# Interface variants of a minibinder against 3-dehydroquinate dehydratase

Target, bacterial 3-dehydroquinate dehydratase: MEQRLNILVVHGPNLNLLGQRDRDKYGSLTLGEINEQIRLHAAQLGVEVAFFQSNHEGALIDYFQLETSRAADGVLLNPGALIRYAYSFRQALVDLGKPVMEVHMSDIAKTGVNKQINVLDDVRVGQVCGLKEQSYYEGLQQLVAYILQQRA

Starting minibinder, 78 residues: MIKIKIKEKDGEIEISMREFRVPGKGKVYAGEIEFNLKNKKGEEIKEILYMPSLKSTDEEAAEYFIKRAKKIYERKKQ

The two are predicted to dock like this:
């Protein structure tokens, strides 16, 4: 049976405004342009992607509960600020049970002090921060390699 | 599976690579790179990083992973 990996590319709150934000911090690409570049990177690896973005935590939770989401092989996730408080969102990822690669366009270590929480620390399989749109591309590559290694 | 161990001054790197056939793409190598080192602050670092390679042969993929691993090692040592 010939079947490609399928990765859910999920963007959290406020990422619909990419391209209209501080270019030094977030680059100049819109979310649509970033999604197209992610699709091209995935194609180079023979991987299919599906995209979803919401400003609503509940919608993100509902998305992960869809049958099509439950059939996916992994999640490339920019959760935005949800990492600081969204335990229900965390539980949705736990219940989904797929590998989660966490990405952030900005360097969250520079803004985070030692005591800032990340509710996904024990859920994610990796994290890439601070490379603007490159965080997505690098994160995708790492996620795909992780999935292939785990299924060997 | 191919394993490659690299010894450095302040630690070591272990690379495990596997070949997979991917529909519509052909051969993809999946690499698992484990770093075990002490950084300049004296902190012990033990981390695993995953990366793919689209190289055509085992030898070319190994060279790619070694080069990438050494570059990343130098960053982690800081």
């Amino acid at each position: 049976m010939e079947q490609r990996l399928n990765i859910l590319v999920v963007h959290g709150p406020n990422l619909n405004l990419l391209g209209q934000r501080d270019r030094d911090k977030y680059g100049s690409l819109t979310l649509g342009e970033i999604n197209e570049q992610i699709r091209l990177h995935a194609a180079q690896l023979g991987v299919e992607v599906a995209f979803f973005q919401s400003n609503h935590e509940g919608a993100l939770i509902d998305y992960f509960q869809l049958e099509t989401s439950r059939a996916a092989d992994g999640v490339l996730l920019n959760p935005g600020a949800l990492i600081r408080y969204a335990y229900s969102f965390r539980q949705a990822l736990v219940d989904l049970g797929k590998p989660v690669m966490e990405v952030h366009m900005s360097d969250i270590a520079k803004t985070g002090v030692n005591k800032q929480i990340n509710v996904l620390d024990d859920v994610r399989v990796g994290q890439v921060c601070g490379l603007k749109e490159q965080s997505y591309y690098e994160g995708l590559q790492q996620l795909v390699a992780y999935i292939l290694q785990q299924r060997a | 599976m191919i394993k490659i161990k690299i010894k450095e001054k302040d630690g070591e790197i272990e690379i495990s690579m596997r070949e997979f056939r991917v529909p519509g793409k052909g051969k993809v190598y999946a690499g698992e790179i484990e770093f075990n080192l002490k950084n300049k602050k004296g902190e012990e670092i033990k981390e695993i990083l995953y990366m793919p390679s689209l190289k055509s042969t085992d030898e070319e993929a190994a060279e790619y992973f070694i080069k990438r691993a050494k570059k990343i090692y130098e960053r982690k040592k800081q």

The site comprised the target's C-terminal helix and tail, from Glu138 to Ala152, the neighbouring stretch from Ala43 to Gly46, and the N-terminal Glu2, Gln3 and Arg4. The binder faced it mainly with strands 2, 3 and 4. All structures described here, like all gains and losses in binding, were computational estimates rather than measurements.

Each round edited the reference, meaning the best design up to that point, and was compared with it. Edits were carried forward only when a variant became the new reference.

## The binder's sheet and helix

In round 1, M17Y gave a binder predicted to be poorer than the reference. Binder Met17, on strand 2, had only grazed target Gln149, and the variant could not be placed on the target with confidence. So marginal a contact did not explain the loss.

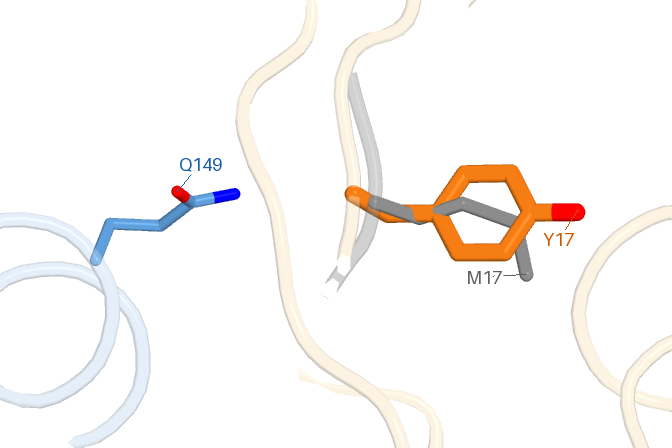
M17Y laid onto the reference pose near target Gln149, with the old side chain in gray, the new one in orange and the target in blue. Here and below, any dashes link polar atoms that lie close in one sampled model; the text goes by what most predictions agree on, which may be fewer bonds.

The A30Q variant of round 2 was modelled as a weaker binder than the reference. Binder Ala30, on strand 3, had rested against target Ala145, Leu148 and Gln149 and formed a backbone hydrogen bond to Gln149. No reliable complex emerged with glutamine, suggesting that the strand lay too close to the target helix to accommodate a longer side chain.

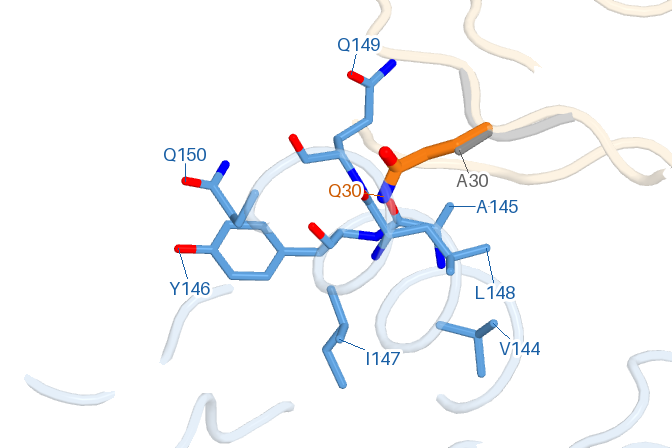
A30Q laid onto the reference pose, with target Ala145, Leu148 and Gln149.

With Y50V in round 3, the binder was expected to grip the target more loosely than the reference did. Binder Tyr50, on strand 4, had lain across target Gln142, Ala145 and Tyr146, whereas the variant's position was uncertain. A short, branched valine probably could not cover the surface reached by the aromatic ring.

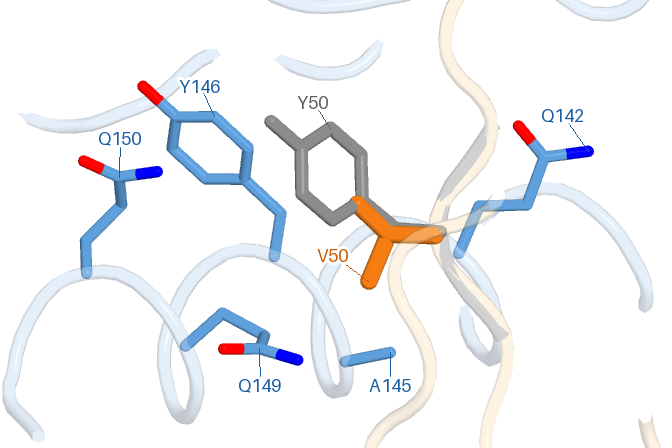
Y50V superposed on the reference pose, with target Gln142, Ala145 and Tyr146.

Introducing R68G in round 4 lowered predicted binding. Arg68, on the binder's helix, had made only glancing contact with target Glu138, and the variant had no dependable binding mode. Glycine may have removed a longer-range charge attraction or destabilised the helix, but the contacts did not settle the cause.

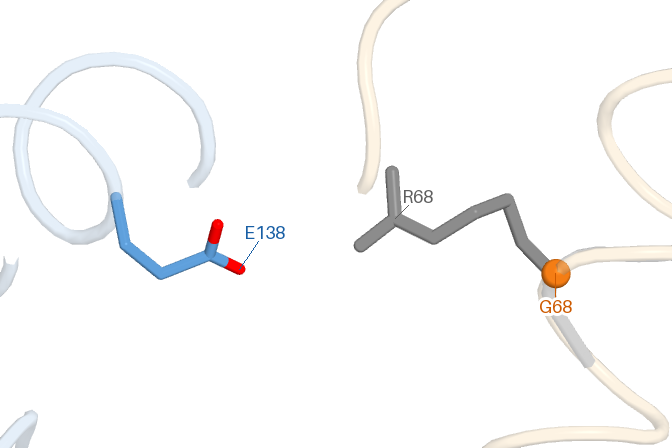
R68G laid onto the reference pose, with target Glu138.

Round 5 evaluated K25R+P52A+L54E, and the result was computed to bind more loosely than the reference. Binder Lys25, on strand 3, had hydrogen-bonded to the backbone of target Gln44 and leaned on Gln44 and Leu45. Binder Pro52, on strand 4, had met target Leu45, Gln141 and Ala145, while Leu54, in a binder loop, had skimmed target Gln44 and Leu45. The variant could not be docked reliably. Less nonpolar cover for target Leu45 was a plausible cause, although no single edit could be blamed.

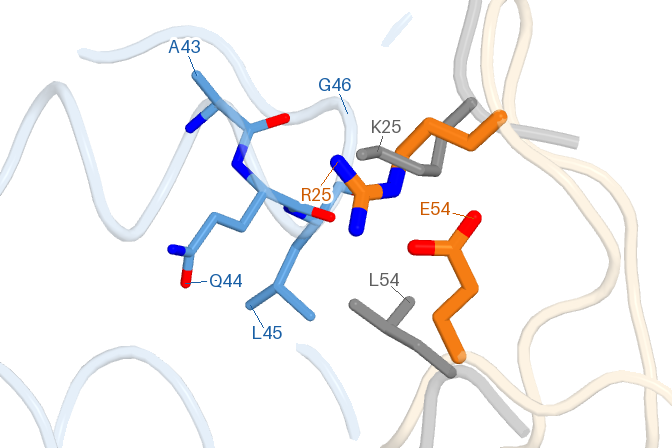
K25R and L54E laid onto the reference pose, with target Ala43 to Gly46.

## Strand 3 beside target Gln149

In round 6, E32K gave a binder predicted to be far better than the reference. Binder Glu32, on strand 3, had scarcely reached target Gln149. Lys32 packed against it, while binder Ala30 gave up its own packing there and kept its backbone hydrogen bond. Lysine's long, flexible chain may have suited the glutamine better, and the charge reversal may also have contributed, although no salt bridge to the target appeared. This variant became the reference.

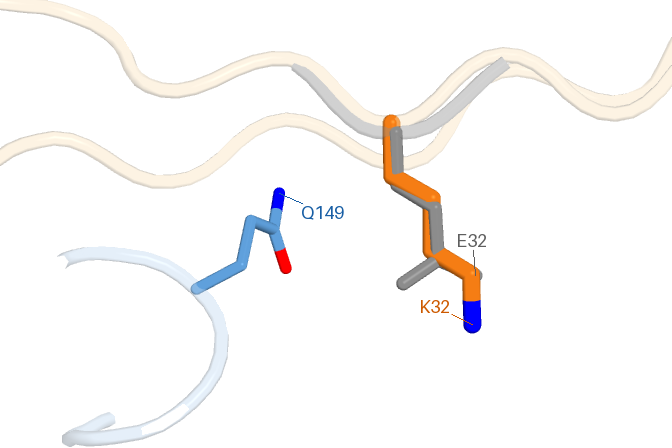
E32K beside target Gln149.

Set against the new reference, the A30D variant of round 7 was a much weaker binder in the predictions. Binder Ala30 had contacted target Leu148 and held its backbone bond to Gln149, but aspartate yielded no trustworthy complex. A carboxylate is costly to strip of water, and here it probably added that penalty to crowding against a nonpolar surface.

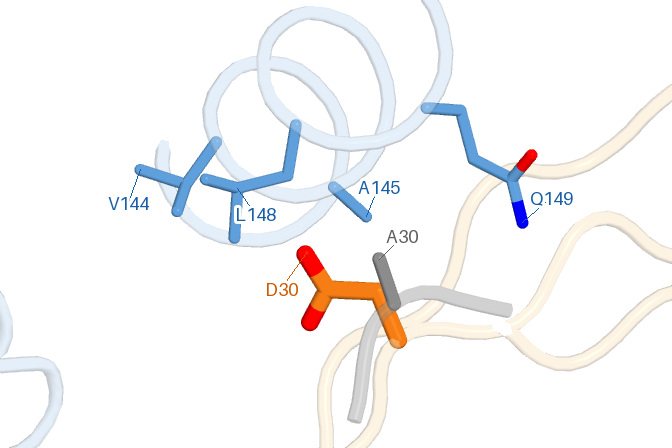
A30D superposed on the reference pose, with target Val144, Ala145, Leu148 and Gln149.

Once K32R+I33L+Y50P was made in round 8, the expected grip on the target was far looser than that of the reference. Binder Lys32 had packed against target Gln149, and binder Tyr50 against target Gln142, Ala145, Tyr146 and Gln149. Binder Ile33 had made no consistent contact. The variant's placement was unresolved. Proline removed the aromatic ring and lacks the backbone NH used in strand pairing, making it a reasonable suspect, but its effect was not isolated.

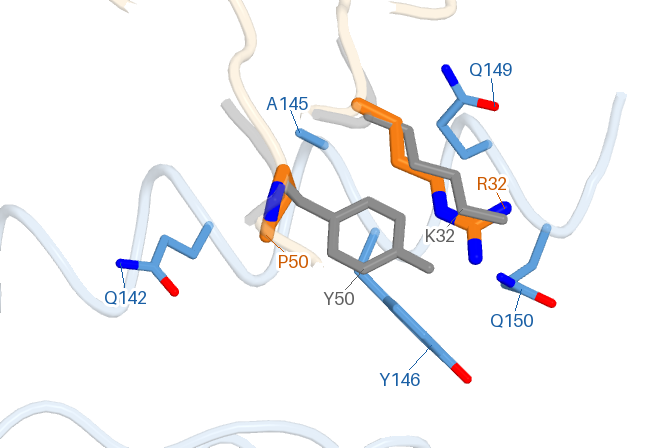
Y50P and K32R laid onto the reference pose, with target Gln142, Ala145, Tyr146 and Gln149.

## The surface around target Leu45, Ala145 and Leu148

Introducing V28I in round 9 raised predicted binding. Binder Val28, on strand 3, had only brushed target Leu45 and Leu148. Ile28 packed against both, and binder Ala30 regained contact with target Ala145. The extra carbon appeared to fill a hydrophobic gap while preserving the β-branching that suits a strand. V28I was carried forward with E32K.

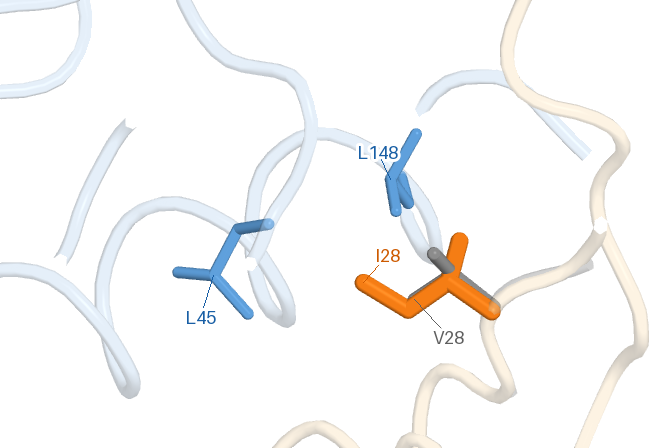
V28I with target Leu45 and Leu148.

Round 10 tested P52Y, which was computed to bind far more loosely than the reference. Binder Pro52 had fitted against target Leu45 and Gln141, and no convincing arrangement was found with tyrosine. The large ring may not have fitted there, or proline's rigidity may have been needed to shape this end of strand 4.

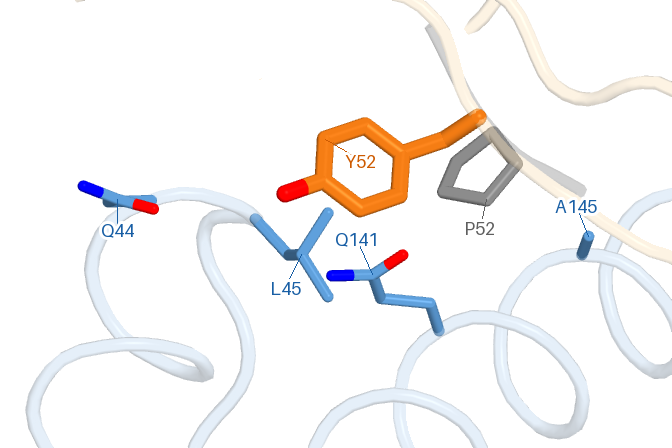
P52Y with target Gln44, Leu45, Gln141 and Ala145.

In round 11, G31N gave a binder predicted to be much poorer than the reference. Binder Gly31, on strand 3, had lightly touched target Ala145 and Gln149, and the variant lacked a well-defined pose. Those faint contacts explained little, though a larger polar side chain may have disturbed the strand next to binder Ala30.

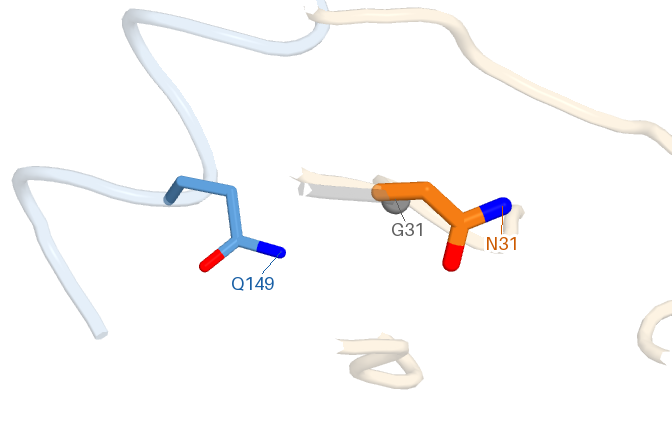
G31N near target Gln149.

The Y50E variant of round 12 was modelled as a far weaker binder than the reference. Binder Tyr50 had covered target Ala145, Tyr146 and Gln149, whereas the glutamate variant could not be positioned with any certainty. As with valine, loss of the broad ring was the likely cause, perhaps compounded by placing a charge against this uncharged patch.

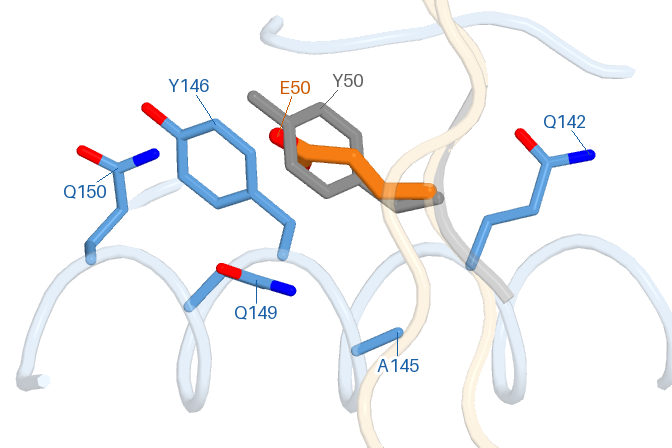
Y50E laid onto the reference pose, with target Ala145, Tyr146 and Gln149.

With A30I in round 13, the binder was expected to hold the target less tightly than the reference did. Binder Ile30 still packed against target Ala145 and Leu148 but lost the backbone hydrogen bond to Gln149. Backbone bonds from binder Ser16 to target Gln149 and from binder Pro23 to target Arg4 also disappeared, as did the contact of binder Val22 with target Gly46. A new salt bridge between binder Arg68 and target Glu138 did not make up the difference. Even a hydrophobic replacement thus seemed to push the sheet out of place, pointing to size as the problem shared with glutamine and aspartate.

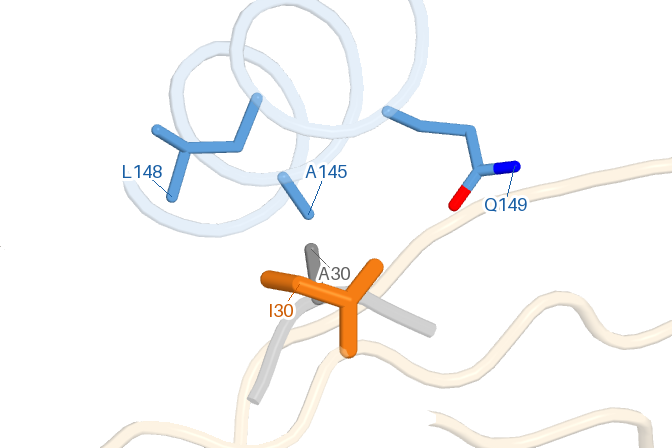
A30I with target Ala145, Leu148 and Gln149.

## The sheet along the target's C-terminal helix and tail

Introducing S16I+G31A+L49I in round 14 increased predicted binding. Binder Ile16, on strand 2, kept the backbone hydrogen bond to target Gln149, which binder Ala31 only grazed. Binder Ile49, on strand 4, met target Gln142 as leucine had. Elsewhere, binder Arg68 formed the salt bridge with target Glu138, while binder Ile28 and Lys32 ceased to pack against target Leu148 and Gln149, respectively. The contacts did not clearly explain the gain. Two β-branched residues and the removal of a flexible glycine may have steadied the sheet, but no edit could be credited alone. All three entered the reference.

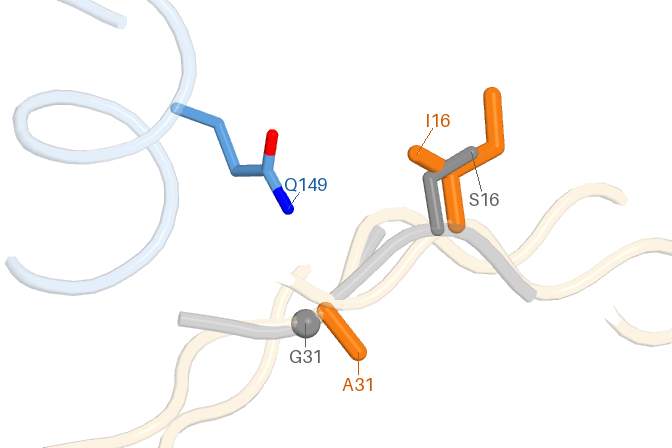
S16I and G31A near target Gln149.

Round 15 examined A31E, and the result was computed to be a much looser binder than the reference. Binder Ala31 had been at the fringe of target Gln149, and glutamate gave no credible bound structure. Together with the asparagine result, this suggested that the position accepted glycine or alanine but not larger polar groups.

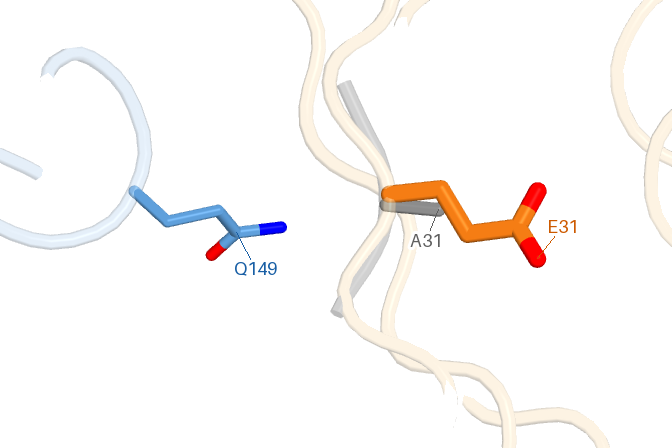
A31E near target Gln149.

In round 16, I16R+R18E+K32R gave a binder predicted to be poorer than the reference. Binder Arg16 retained the backbone bond to target Gln149, and binder Arg32, like the lysine before it, hardly reached that residue. The clearest change was on strand 2, where binder Arg18 had hydrogen-bonded to target Gln149 and lain against Gln149 and Ala152. The shorter Glu18 only skimmed them. That loss may have driven the decline, although the edits were not tested separately.

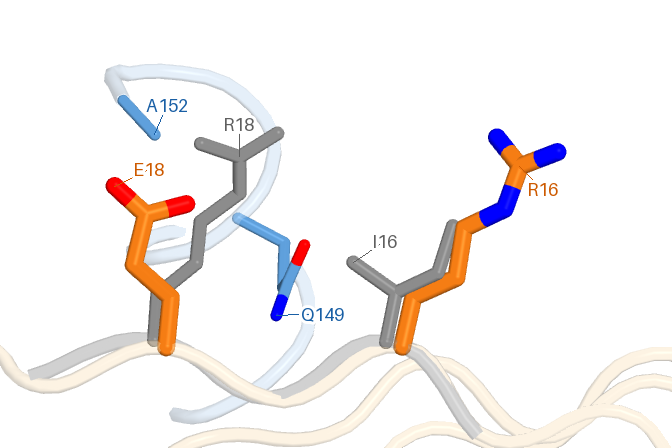
R18E and I16R with target Gln149 and Ala152.

The V22L+A31N+Y50Q variant of round 17 was modelled as a far weaker binder than the reference. Binder Val22, on strand 2, had sat against target Gly46, binder Ala31 had brushed target Gln149, and binder Tyr50 had spanned target Ala145, Tyr146 and Gln149. No reliable complex was obtained. The outcome agreed with the earlier losses from asparagine at position 31 and from replacing Tyr50, and it left the effect of V22L unknown.

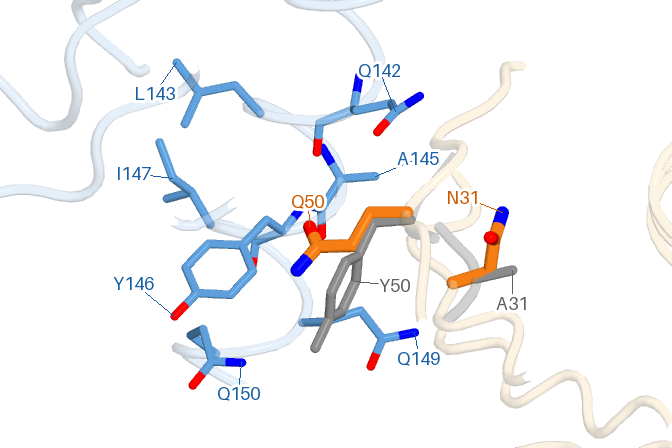
Y50Q and A31N laid onto the reference pose, with target Gln142, Ala145, Tyr146 and Gln149.

## The whole interface

The best design was that of round 14, which carried S16I+V28I+G31A+E32K+L49I. It was predicted to bind far better than the starting design, and its interface was modelled with confidence.

Final sequence: MIKIKIKEKDGEIEIIMREFRVPGKGKIYAAKIEFNLKNKKGEEIKEIIYMPSLKSTDEEAAEYFIKRAKKIYERKKQ

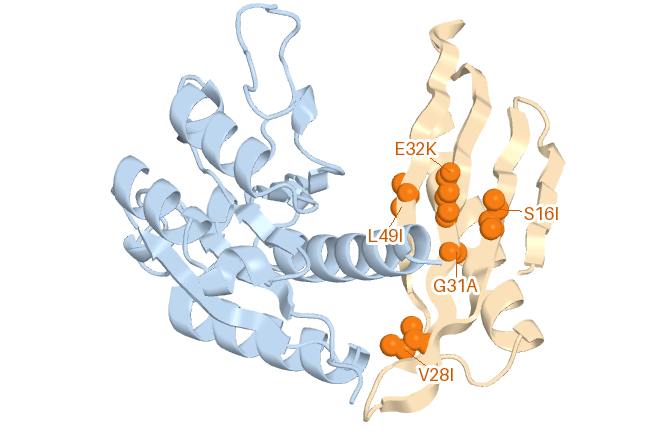
The final complex, with the target in pale blue, the binder in pale orange and the side chains that differ from the start as orange spheres.

The predictions favoured a sheet lying close to the target's C-terminal helix, with target Gln149 held by backbone hydrogen bonds from binder positions 16 and 30 and by a hydrogen bond from binder Arg18. Around this centre, binder Phe20 covered target Leu148 and Ala152, binder Ile49 met target Gln142, and binder Arg68 paired with target Glu138. Binder Val22, Pro23 and Lys25 engaged the target's N-terminus and the stretch from Gln44 to Gly46, though none was varied alone.

In the binder, the best-supported preferences were a small alanine at 30, a broad aromatic tyrosine at 50, a compact proline at 52, isoleucine over valine at 28, lysine over glutamate at 32, and arginine over glycine at 68. Position 31 fared best as glycine or alanine. The predictions disfavoured added bulk at 30 or 52, larger polar residues at 31, loss of the ring at 50, and acidic side chains at 30, 31, 32 or 50.